Mutating a nanobody against an N-acetylmuramoyl-L-alanine amidase

The target was an N-acetylmuramoyl-L-alanine amidase from Eubacteriales, possibly a single domain of the enzyme.

Target sequence: MSKYLIAVDSGHGMQTAGKRTPAIPKVWFGKKKGSIIHEKEFNKPTAEFLIEALKRCGFDTINVSPGTVDISLKERYTKANNVNADIFVSKHYNSQDNKWGDENGIETIISQYASDKTKRLAKLVQKELVKAHKRRDRGVKTDIESSGFNIAVLRNTKMPAILTESGFMDNLEEAKTMLDPAFQKKDAEATCVAICKYFNVKYVKPL

Starting nanobody, numbered sequentially rather than by an antibody scheme: EVQLVESGGGLVQAGGSLRLSCVASGIPLGELQLAWYRQPPGNERDWVATIQDGRPILADSVKGRFTVSRDNAKNTLYLQMNSLEPEDTATYYCWDLLHRIWGQGTLVTVSS

Modelled complex:
């Protein structure tokens, strides 16, 4: 069994504070019609499912963003660096402009200074996510290509670091599906499969 | 209520200059994370320039020709475009990362 340490981040910070659904048109998974659903509500359970899957496969994990309180980007990357995590994975969901629209699909984001190791991790994760969800493949992008900004948790971590965006919270079909715990678990399991491949570790299916 | 309004576009000859403005309302400029994008006719939007932590970051295609600056007193982000080429023809947009808000755009046409 490998003793690799995986830092997991449920993305929510300054750079993602505004990502959300528009007002939802119906009751979705217990959320009332007209609710605005913020990205953290998608990210947190997805990250928790990923930690569960990674532990099942024999990895050690650190959650750099535990709980419901939004902690700083600096605290997140500092935690990962201080424990010398082997990789850093941040789970996000996307939005275009927070108005219902047609933008869709999955992308994985890396620093524009990403190493070859980071590019390999990102390509594996992107491939597995697209395979699992059967959504449009937006590819692996740099932080500048995706947002026009340096992303702190990708730039200031000392290990291969990626950020995933598994669909758009302002796409009606995608947002409803992503709020389903089954989607979030599938997202996490696909990410775990890719991490297993990256480290040449056997993927162990959930019970 | 955050709004972004671009202006300063127009028709200009190759080699000329224009200055675009993006006026923010509803929130101080210093509380936004703003960038310039452009969309050439029939193409996708491309990132052009950002100010982050007081420093400009420019796309390779415009380095040396464009500069980006801000005036907090006027709540305005600027894009100074020099040595314009026909390939710079596009609708230019201001973008706020934090609120995911686009302006409506200002058209720049560079004639050869």
């Amino acid at each position: 069994m490998s003793k690799y340490l995986i830092a997991v981040d449920s993305g929510h910070g300054m750079q993602t504070a505004g990502k959300r659904t528009p007002a939802i048109p119906k009751v979705w998974f217990g959320k009332k019609k007209g609710s605005i659903i913020h990205e953290k509500e998608f990210n947190k359970p997805t990250a928790e499912f990923l930690i569960e899957a990674l532990k099942r496969c024999g990895f050690d994990t650190i959650n750099v963003s535990p709980g419901t309180v939004d902690i700083s980007l600096k605290e997140r990357y500092t935690k990962a660096n201080n424990v010398n995590a082997d990789i850093f994975v941040s789970k996000h969901y996307n939005s275009q402009d927070n108005k219902w629209g047609d933008e869709n699909g999955i992308e994985t984001i890396i620093s524009q200074y990403a190493s070859d190791k980071t590019k390999r991790l990102a390509k594996l994760v992107q491939k597995e996510l697209v395979k699992a969800h059967k959504r449009r493949d937006r590819g692996v992008k740099t932080d500048i290509e995706s947002s026009g900004f340096n992303i702190a948790v990708l730039r200031n971590t000392k290990m291969p670091a990626i950020l995933t965006e598994s669909g758009f919270m302002d796409n009606l079909e995608e947002a409803k599906t992503m709020l389903d715990p089954a989607f979030q678990k599938k997202d996490a399991e696909a990410t775990c499969v890719a991490i297993c491949k990256y480290f040449n570790v056997k993927y162990v299916k959930p019970l | 209520e955050v709004q972004l309004v671009e202006s300063g576009g127009g028709l200009v000859q190759a080699g000329g200059s224009l200055r675009l403005s993006c006026v923010a309302s509803g929130i101080p400029l210093g509380e936004l994370q703003l960038a310039w994008y452009r969309q050439p006719p029939g193409n996708e939007r491309d990132w052009v320039a950002t100010i982050q932590d007081g420093r400009p970051i420019l796309a390779d295609s415009v380095k040396g020709r464009f500069t980006v600056s801000r005036d907090n007193a006027k709540n305005t982000l600027y894009l100074q475009m020099n040595s314009l080429e026909p390939e710079d023809t596009a609708t230019y947009y201001c973008w706020d990362l934090l609120h995911r808000i686009w302006g409506q755009g200002t058209l720049v046409t560079v004639s050869s």

All structures and statements about binding here came from computation, and none from experiment.

1. The first mutant combined T50V, I57L and L97V. In the starting nanobody, which served as the template, T50 in CDR2 hydrogen-bonded to the backbone of target G148 and packed against target F149. I57, also in CDR2, grazed target N150, and L97 in CDR3 lay against F149. The combination was disfavored by the calculation, and no reliable pose emerged. Valine lacks the hydroxyl of threonine, so a lost hydrogen bond at position 50 was a plausible cost, although the three mutations could not be judged separately.

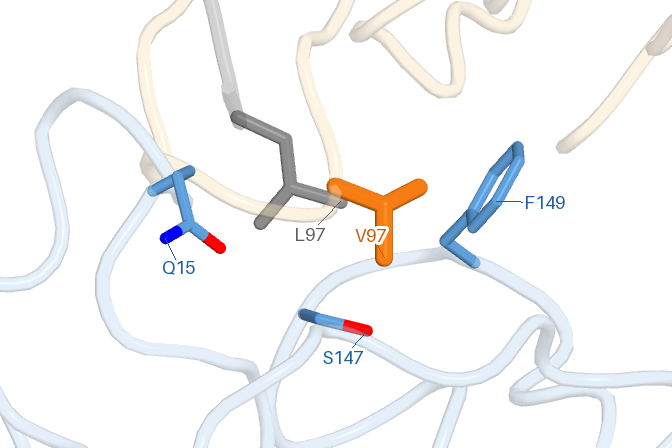
L97V near target Q15, S147 and F149, with the old side chain in gray, the new one in orange and target residues in blue. Each close-up shows one of several predicted models, with close polar atoms joined by dashes; the text follows the consensus of the predictions, so the two can differ.

2. Q33P, L97E and L98V were made together. Binder Q33 in CDR1 and L97 both rested on target F149, while L98 in CDR3 formed a backbone-to-backbone hydrogen bond with target G18. Predicted affinity decreased, and the mutant could not be placed on the target with confidence. Proline may have strained CDR1, or a carboxylate may have been a poor neighbor for the aromatic ring, but neither idea was tested alone.

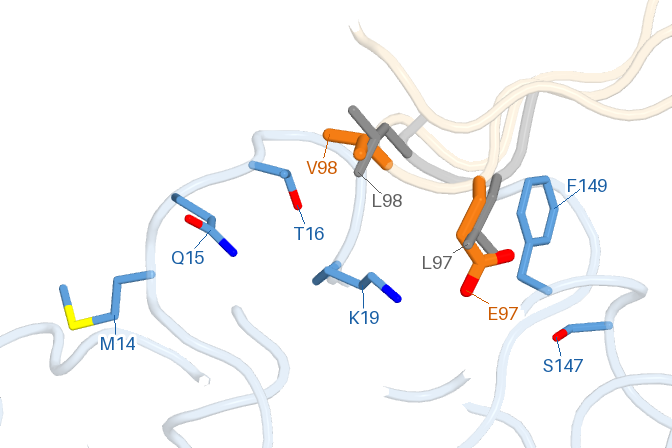
L97E and L98V with target M14, Q15, T16, K19, S147 and F149.

3. L97K was tried by itself, replacing the CDR3 leucine that packed against target F149. The mutation was computed to be unfavorable. With no trustworthy pose, the contacts of the lysine were unknown. In this background, exchanging a compact hydrophobic side chain for a long, charged one may have loosened the packing around the ring.

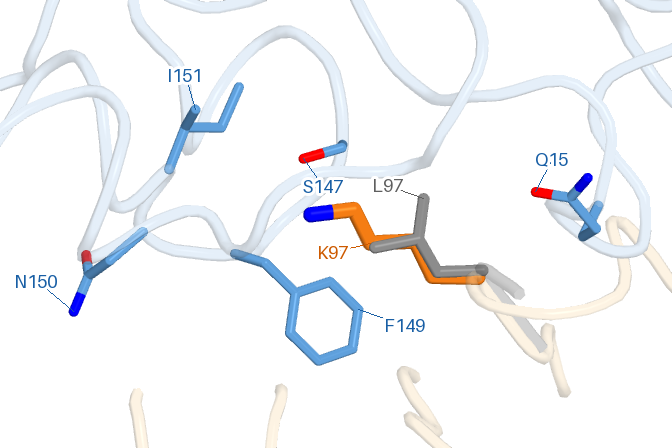
L97K with target Q15, S147, F149, N150 and I151.

4. L34E changed a CDR1 leucine that had only marginal contact with target F149. The calculation disfavored this mutant and gave no dependable complex. So slight a contact hardly explained the result. The side chain at this position usually points into the core of a nanobody, where a charge would be costly and could disturb the neighboring binder residues Q33 and A35, both of which lay on F149.

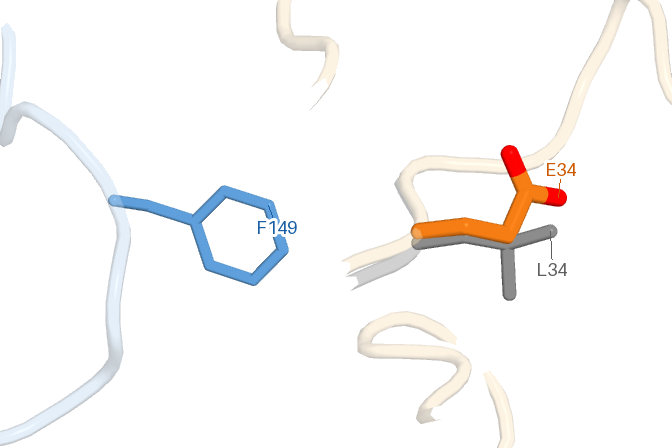
L34E with target F149.

5. L98F put an aromatic ring on the CDR3 residue whose backbone was hydrogen-bonded to that of target G18. Predicted affinity fell, and the binding geometry was left uncertain. Phenylalanine has the same backbone groups as leucine, so any effect on that bond would have been indirect. The rigid ring may have been hard to accommodate beside the target loop carrying G18.

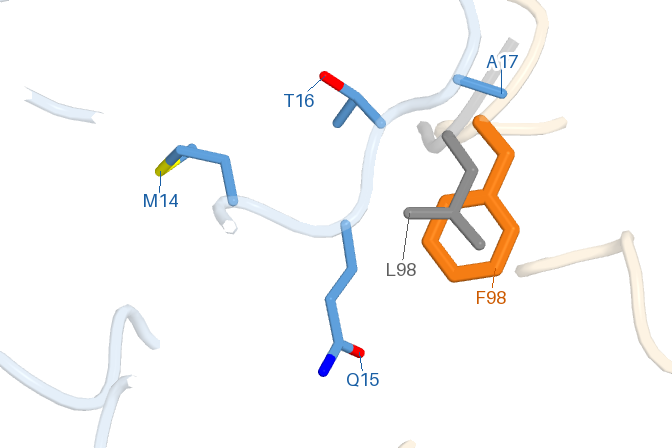
L98F with target M14, Q15, T16 and A17.

6. I51Q was paired with H99D. Binder I51 in CDR2 only brushed target F149, and H99 in CDR3 was just within reach of target N98. The pair was computed to be unfavorable, with no convincing pose. These faint contacts offered little explanation. Position 51 commonly helps anchor CDR2 to the nanobody core, a job for which glutamine is poorly suited, but the new negative charge at position 99 could also have been responsible.

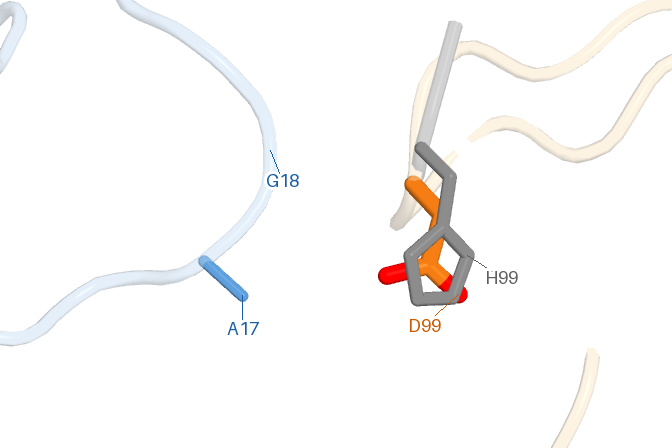
H99D with target A17 and G18.

7. The next mutant carried T50I and H99W. Binder T50 had supplied a hydrogen bond to the target G148 backbone and packing against F149, whereas H99 had only a glancing contact with target N98. This mutant was disfavored by the calculation, and its placement was unreliable. Like valine in mutant 1, isoleucine kept the branched shape of threonine but lacked its hydroxyl. That was consistent with a need for the hydrogen bond, though the bulky tryptophan was an alternative cause.

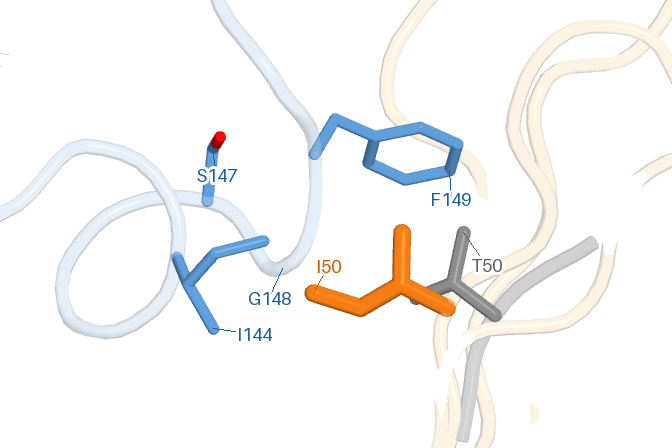
T50I, with the mutant laid onto the template's pose, beside target I144, S147, G148 and F149.

8. L98Q placed a flexible, polar side chain at the CDR3 position that shared a backbone hydrogen bond with target G18. Predicted affinity was essentially unchanged, and the starting nanobody remained the template. Binder Q98 made only light contact with target A17, and the bond to G18 was no longer seen. Apparently neither that bond nor a hydrophobic side chain was essential here, and glutamine was tolerated where phenylalanine had not been.

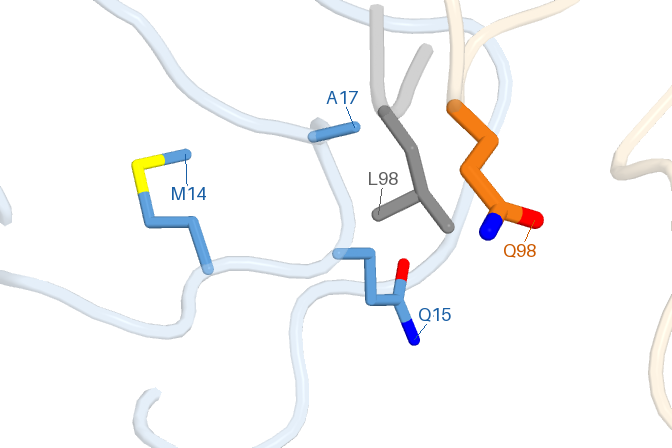
L98Q with target M14, Q15 and A17.

9. I57V, L97G and L98P were introduced together. In the template, I57 skimmed target N150, L97 packed on target F149, and L98 bonded through its backbone to target G18. The calculation disfavored the set and found no credible pose. Glycine removed the side chain that had met F149, while proline removed a backbone NH and restricted the chain. Side by side, they could well have reshaped CDR3, although their individual effects and that of I57V were unknown.

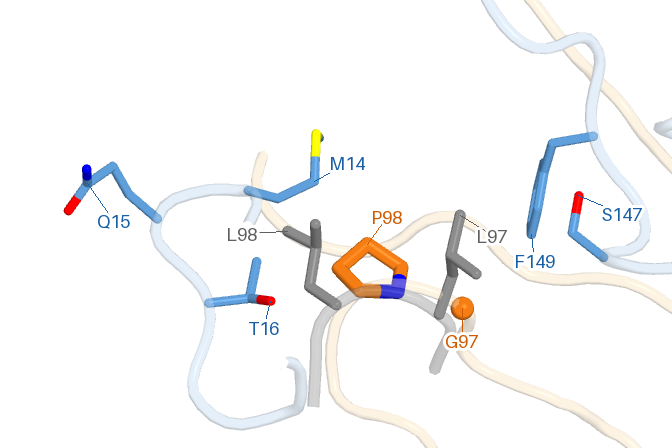
L98P and L97G with target M14, Q15, T16, S147 and F149.

10. L34F, I51L and L97D all altered binder residues near target F149. L34 and I51 had been at the fringe of that residue, and L97 had packed directly against it. Predicted affinity decreased, again without a well-defined complex. Aspartate is short and charged and offers little surface to an aromatic ring. The other two mutations kept hydrophobic character but changed shapes that were probably buried in the nanobody, so any of the three might have contributed.

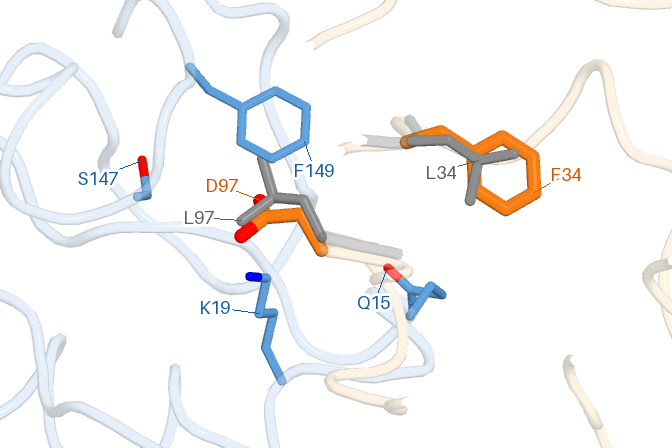
L97D and L34F with target Q15, K19, S147 and F149.

11. This mutant combined Q33S, L97K and L98Q. Binder Q33 and L97 had flanked target F149, and L98 had made the backbone bond to target G18. The combination was favored by the calculation and became the new template. Binder S33 still packed on F149. K97 lay against target S147 and F149 and made a backbone hydrogen bond to target K19, although this put two positive charges close together. Q98 hydrogen-bonded to the backbone of target A17. Elsewhere, binder W95 gained packing on S147 and F149, while binder Y37 lost its bond to the G148 backbone and R100 stopped packing on K19. Since L97K alone had been unfavorable and L98Q alone neutral, the result depended on context. The smaller serine may have let CDR3 settle differently around F149, but Q33S was never tested alone.

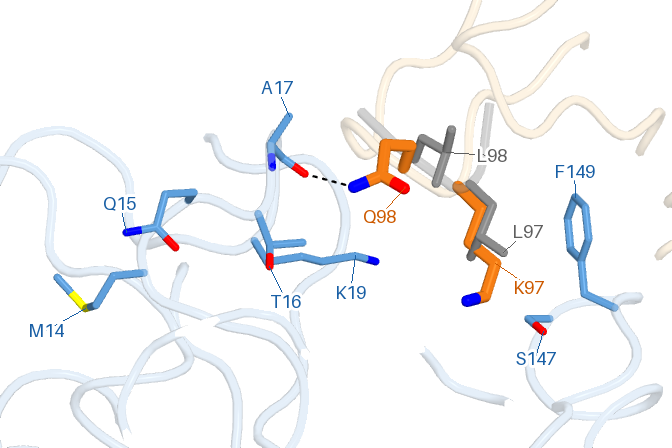
L97K and L98Q with target M14, Q15, T16, A17, K19, S147 and F149.

12. I57L and Q98T were applied to the new template. Binder I57 had light contacts with target I144, G148 and N150, and Q98 was hydrogen-bonded to the target A17 backbone. Predicted affinity decreased sharply, and no pose could be trusted. Threonine is shorter than glutamine and branches close to the backbone, so it may have failed to reach A17 or altered the loop. I57L had also appeared in the disfavored mutant 1 and could not be ruled out.

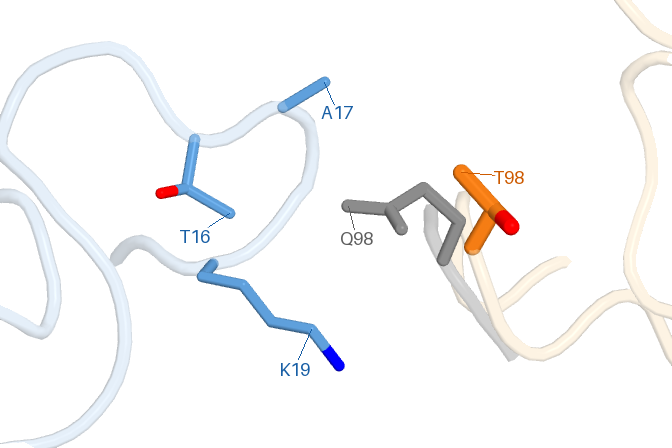
Q98T with target T16, A17 and K19.

13. L34S shortened the CDR1 leucine, which still had only a slight contact with target F149. This was computed to be strongly unfavorable, and the complex was no longer predicted with confidence. Both charged glutamate and small, polar serine had now been disfavored as single mutations here. The likeliest reading was that leucine filled a space in the nanobody core and supported the residues facing F149.

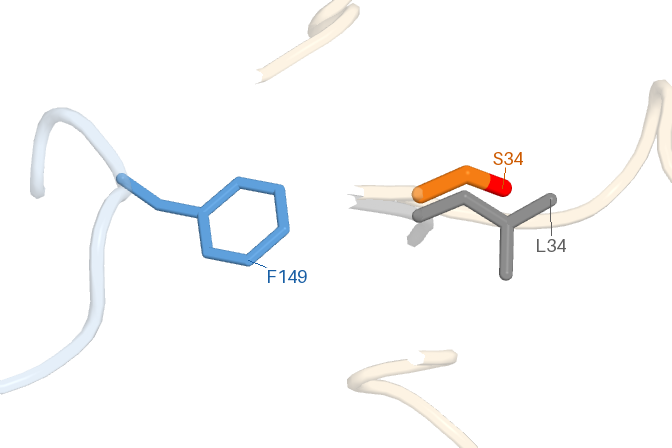
L34S with target F149.

14. R100V replaced a CDR3 arginine that packed against target S95, D97 and N98, hydrogen-bonded to the S95 backbone, and sat near the like charge of target K19. Predicted affinity increased greatly, and the mutant was adopted as the template. Binder V100 gave up the hydrogen bond but packed along target S95, Q96, D97 and N98. Removing the arginine probably relieved repulsion in a spot where binder K97 was also near K19, and the compact valine may have fitted the target loop more closely. As a single mutation, R100V could be credited with the gain.

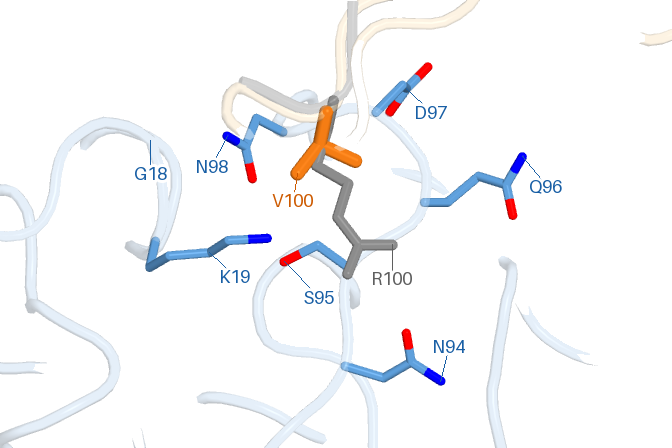
R100V with target G18, K19, N94, S95, Q96, D97 and N98.

15. S33T, I57V and V100T were tested together. In the template, S33 packed on target F149, I57 on target I144, and V100 on the target loop from S95 to N98. The calculation strongly disfavored the mutant, which had no reliable pose. Each mutation was modest: an added methyl at 33, a lost methyl at 57, and a hydroxyl in place of a methyl at 100. The result suggested a closely fitted interface, without showing which change mattered.

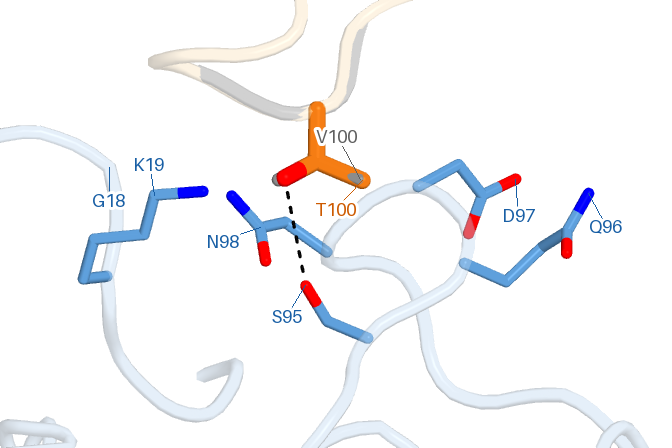
V100T with target G18, K19, S95, Q96, D97 and N98.

16. L29F in CDR1 and L58Y in CDR2 replaced two leucines that had no persistent contact with the target. The pair was computed to be favorable and was carried forward. Neither aromatic residue formed a steady target contact either, so the interface did not explain the gain. One or both may have helped hold the binding loops in position.

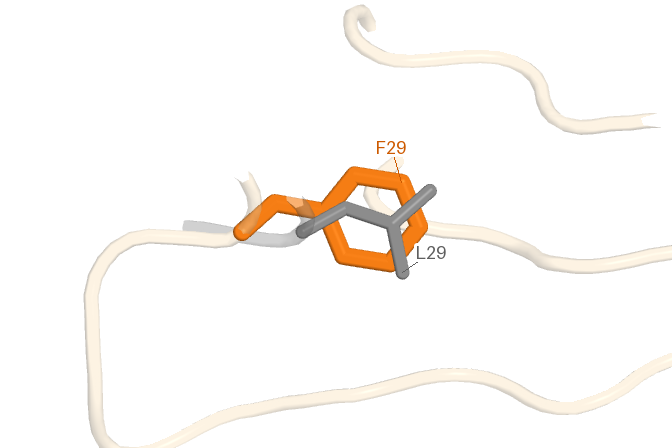
L29F, with no target residue close enough to be drawn.

The best design overall was mutant 16, which carried L29F, Q33S, L58Y, L97K, L98Q and R100V. Its predicted affinity was far higher than that of the starting nanobody, and its interface was modelled with confidence.

Final sequence: EVQLVESGGGLVQAGGSLRLSCVASGIPFGELSLAWYRQPPGNERDWVATIQDGRPIYADSVKGRFTVSRDNAKNTLYLQMNSLEPEDTATYYCWDKQHVIWGQGTLVTVSS

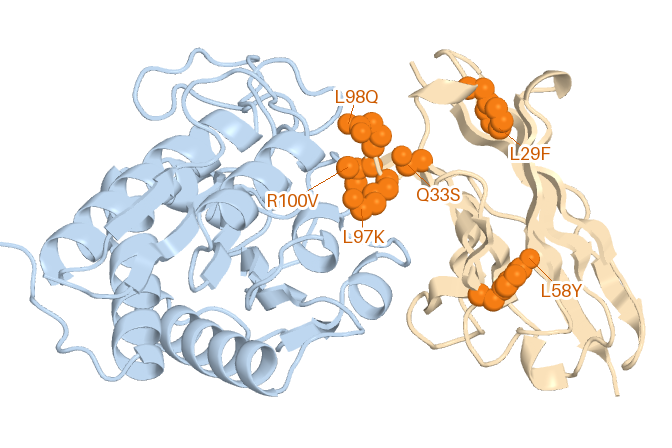
The whole final complex, with the target in pale blue, the binder in pale orange and the side chains that differ from the start as orange spheres.

The predictions favored a binder that surrounded target F149 and hydrogen-bonded to the backbone nearby. In the final model, binder S33, A35, T50, Q52, W95 and K97 all packed on that ring, and W47 covered target I144 and G148. Binder Y37, T50 and Q52 bonded to the backbones of target S147, G148 and N150, respectively. This pointed to small side chains at 33 and 35, aromatic ones at 37, 47 and 95, and hydrogen-bonding ones at 50 and 52, though most of these preferences were not tested individually.

CDR3 also engaged two other target loops. Binder K97, Q98 and H99 met target A17 and K19, while H99, V100 and the adjacent framework W102 met the stretch from target S95 to N98, with H99 bonding to N98 and W102 to the Q96 backbone. The clearest computed preference was for a compact, uncharged valine over arginine at position 100, near target K19. Glutamine suited position 98, and lysine at 97 was favored only in the company of S33 and Q98.

The calculations argued against a charged or small polar replacement for binder L34, and against phenylalanine at 98. Less directly, because the mutations came in groups, they argued for keeping T50 and I57 and for avoiding acidic residues at 97 and proline at 33 or 98.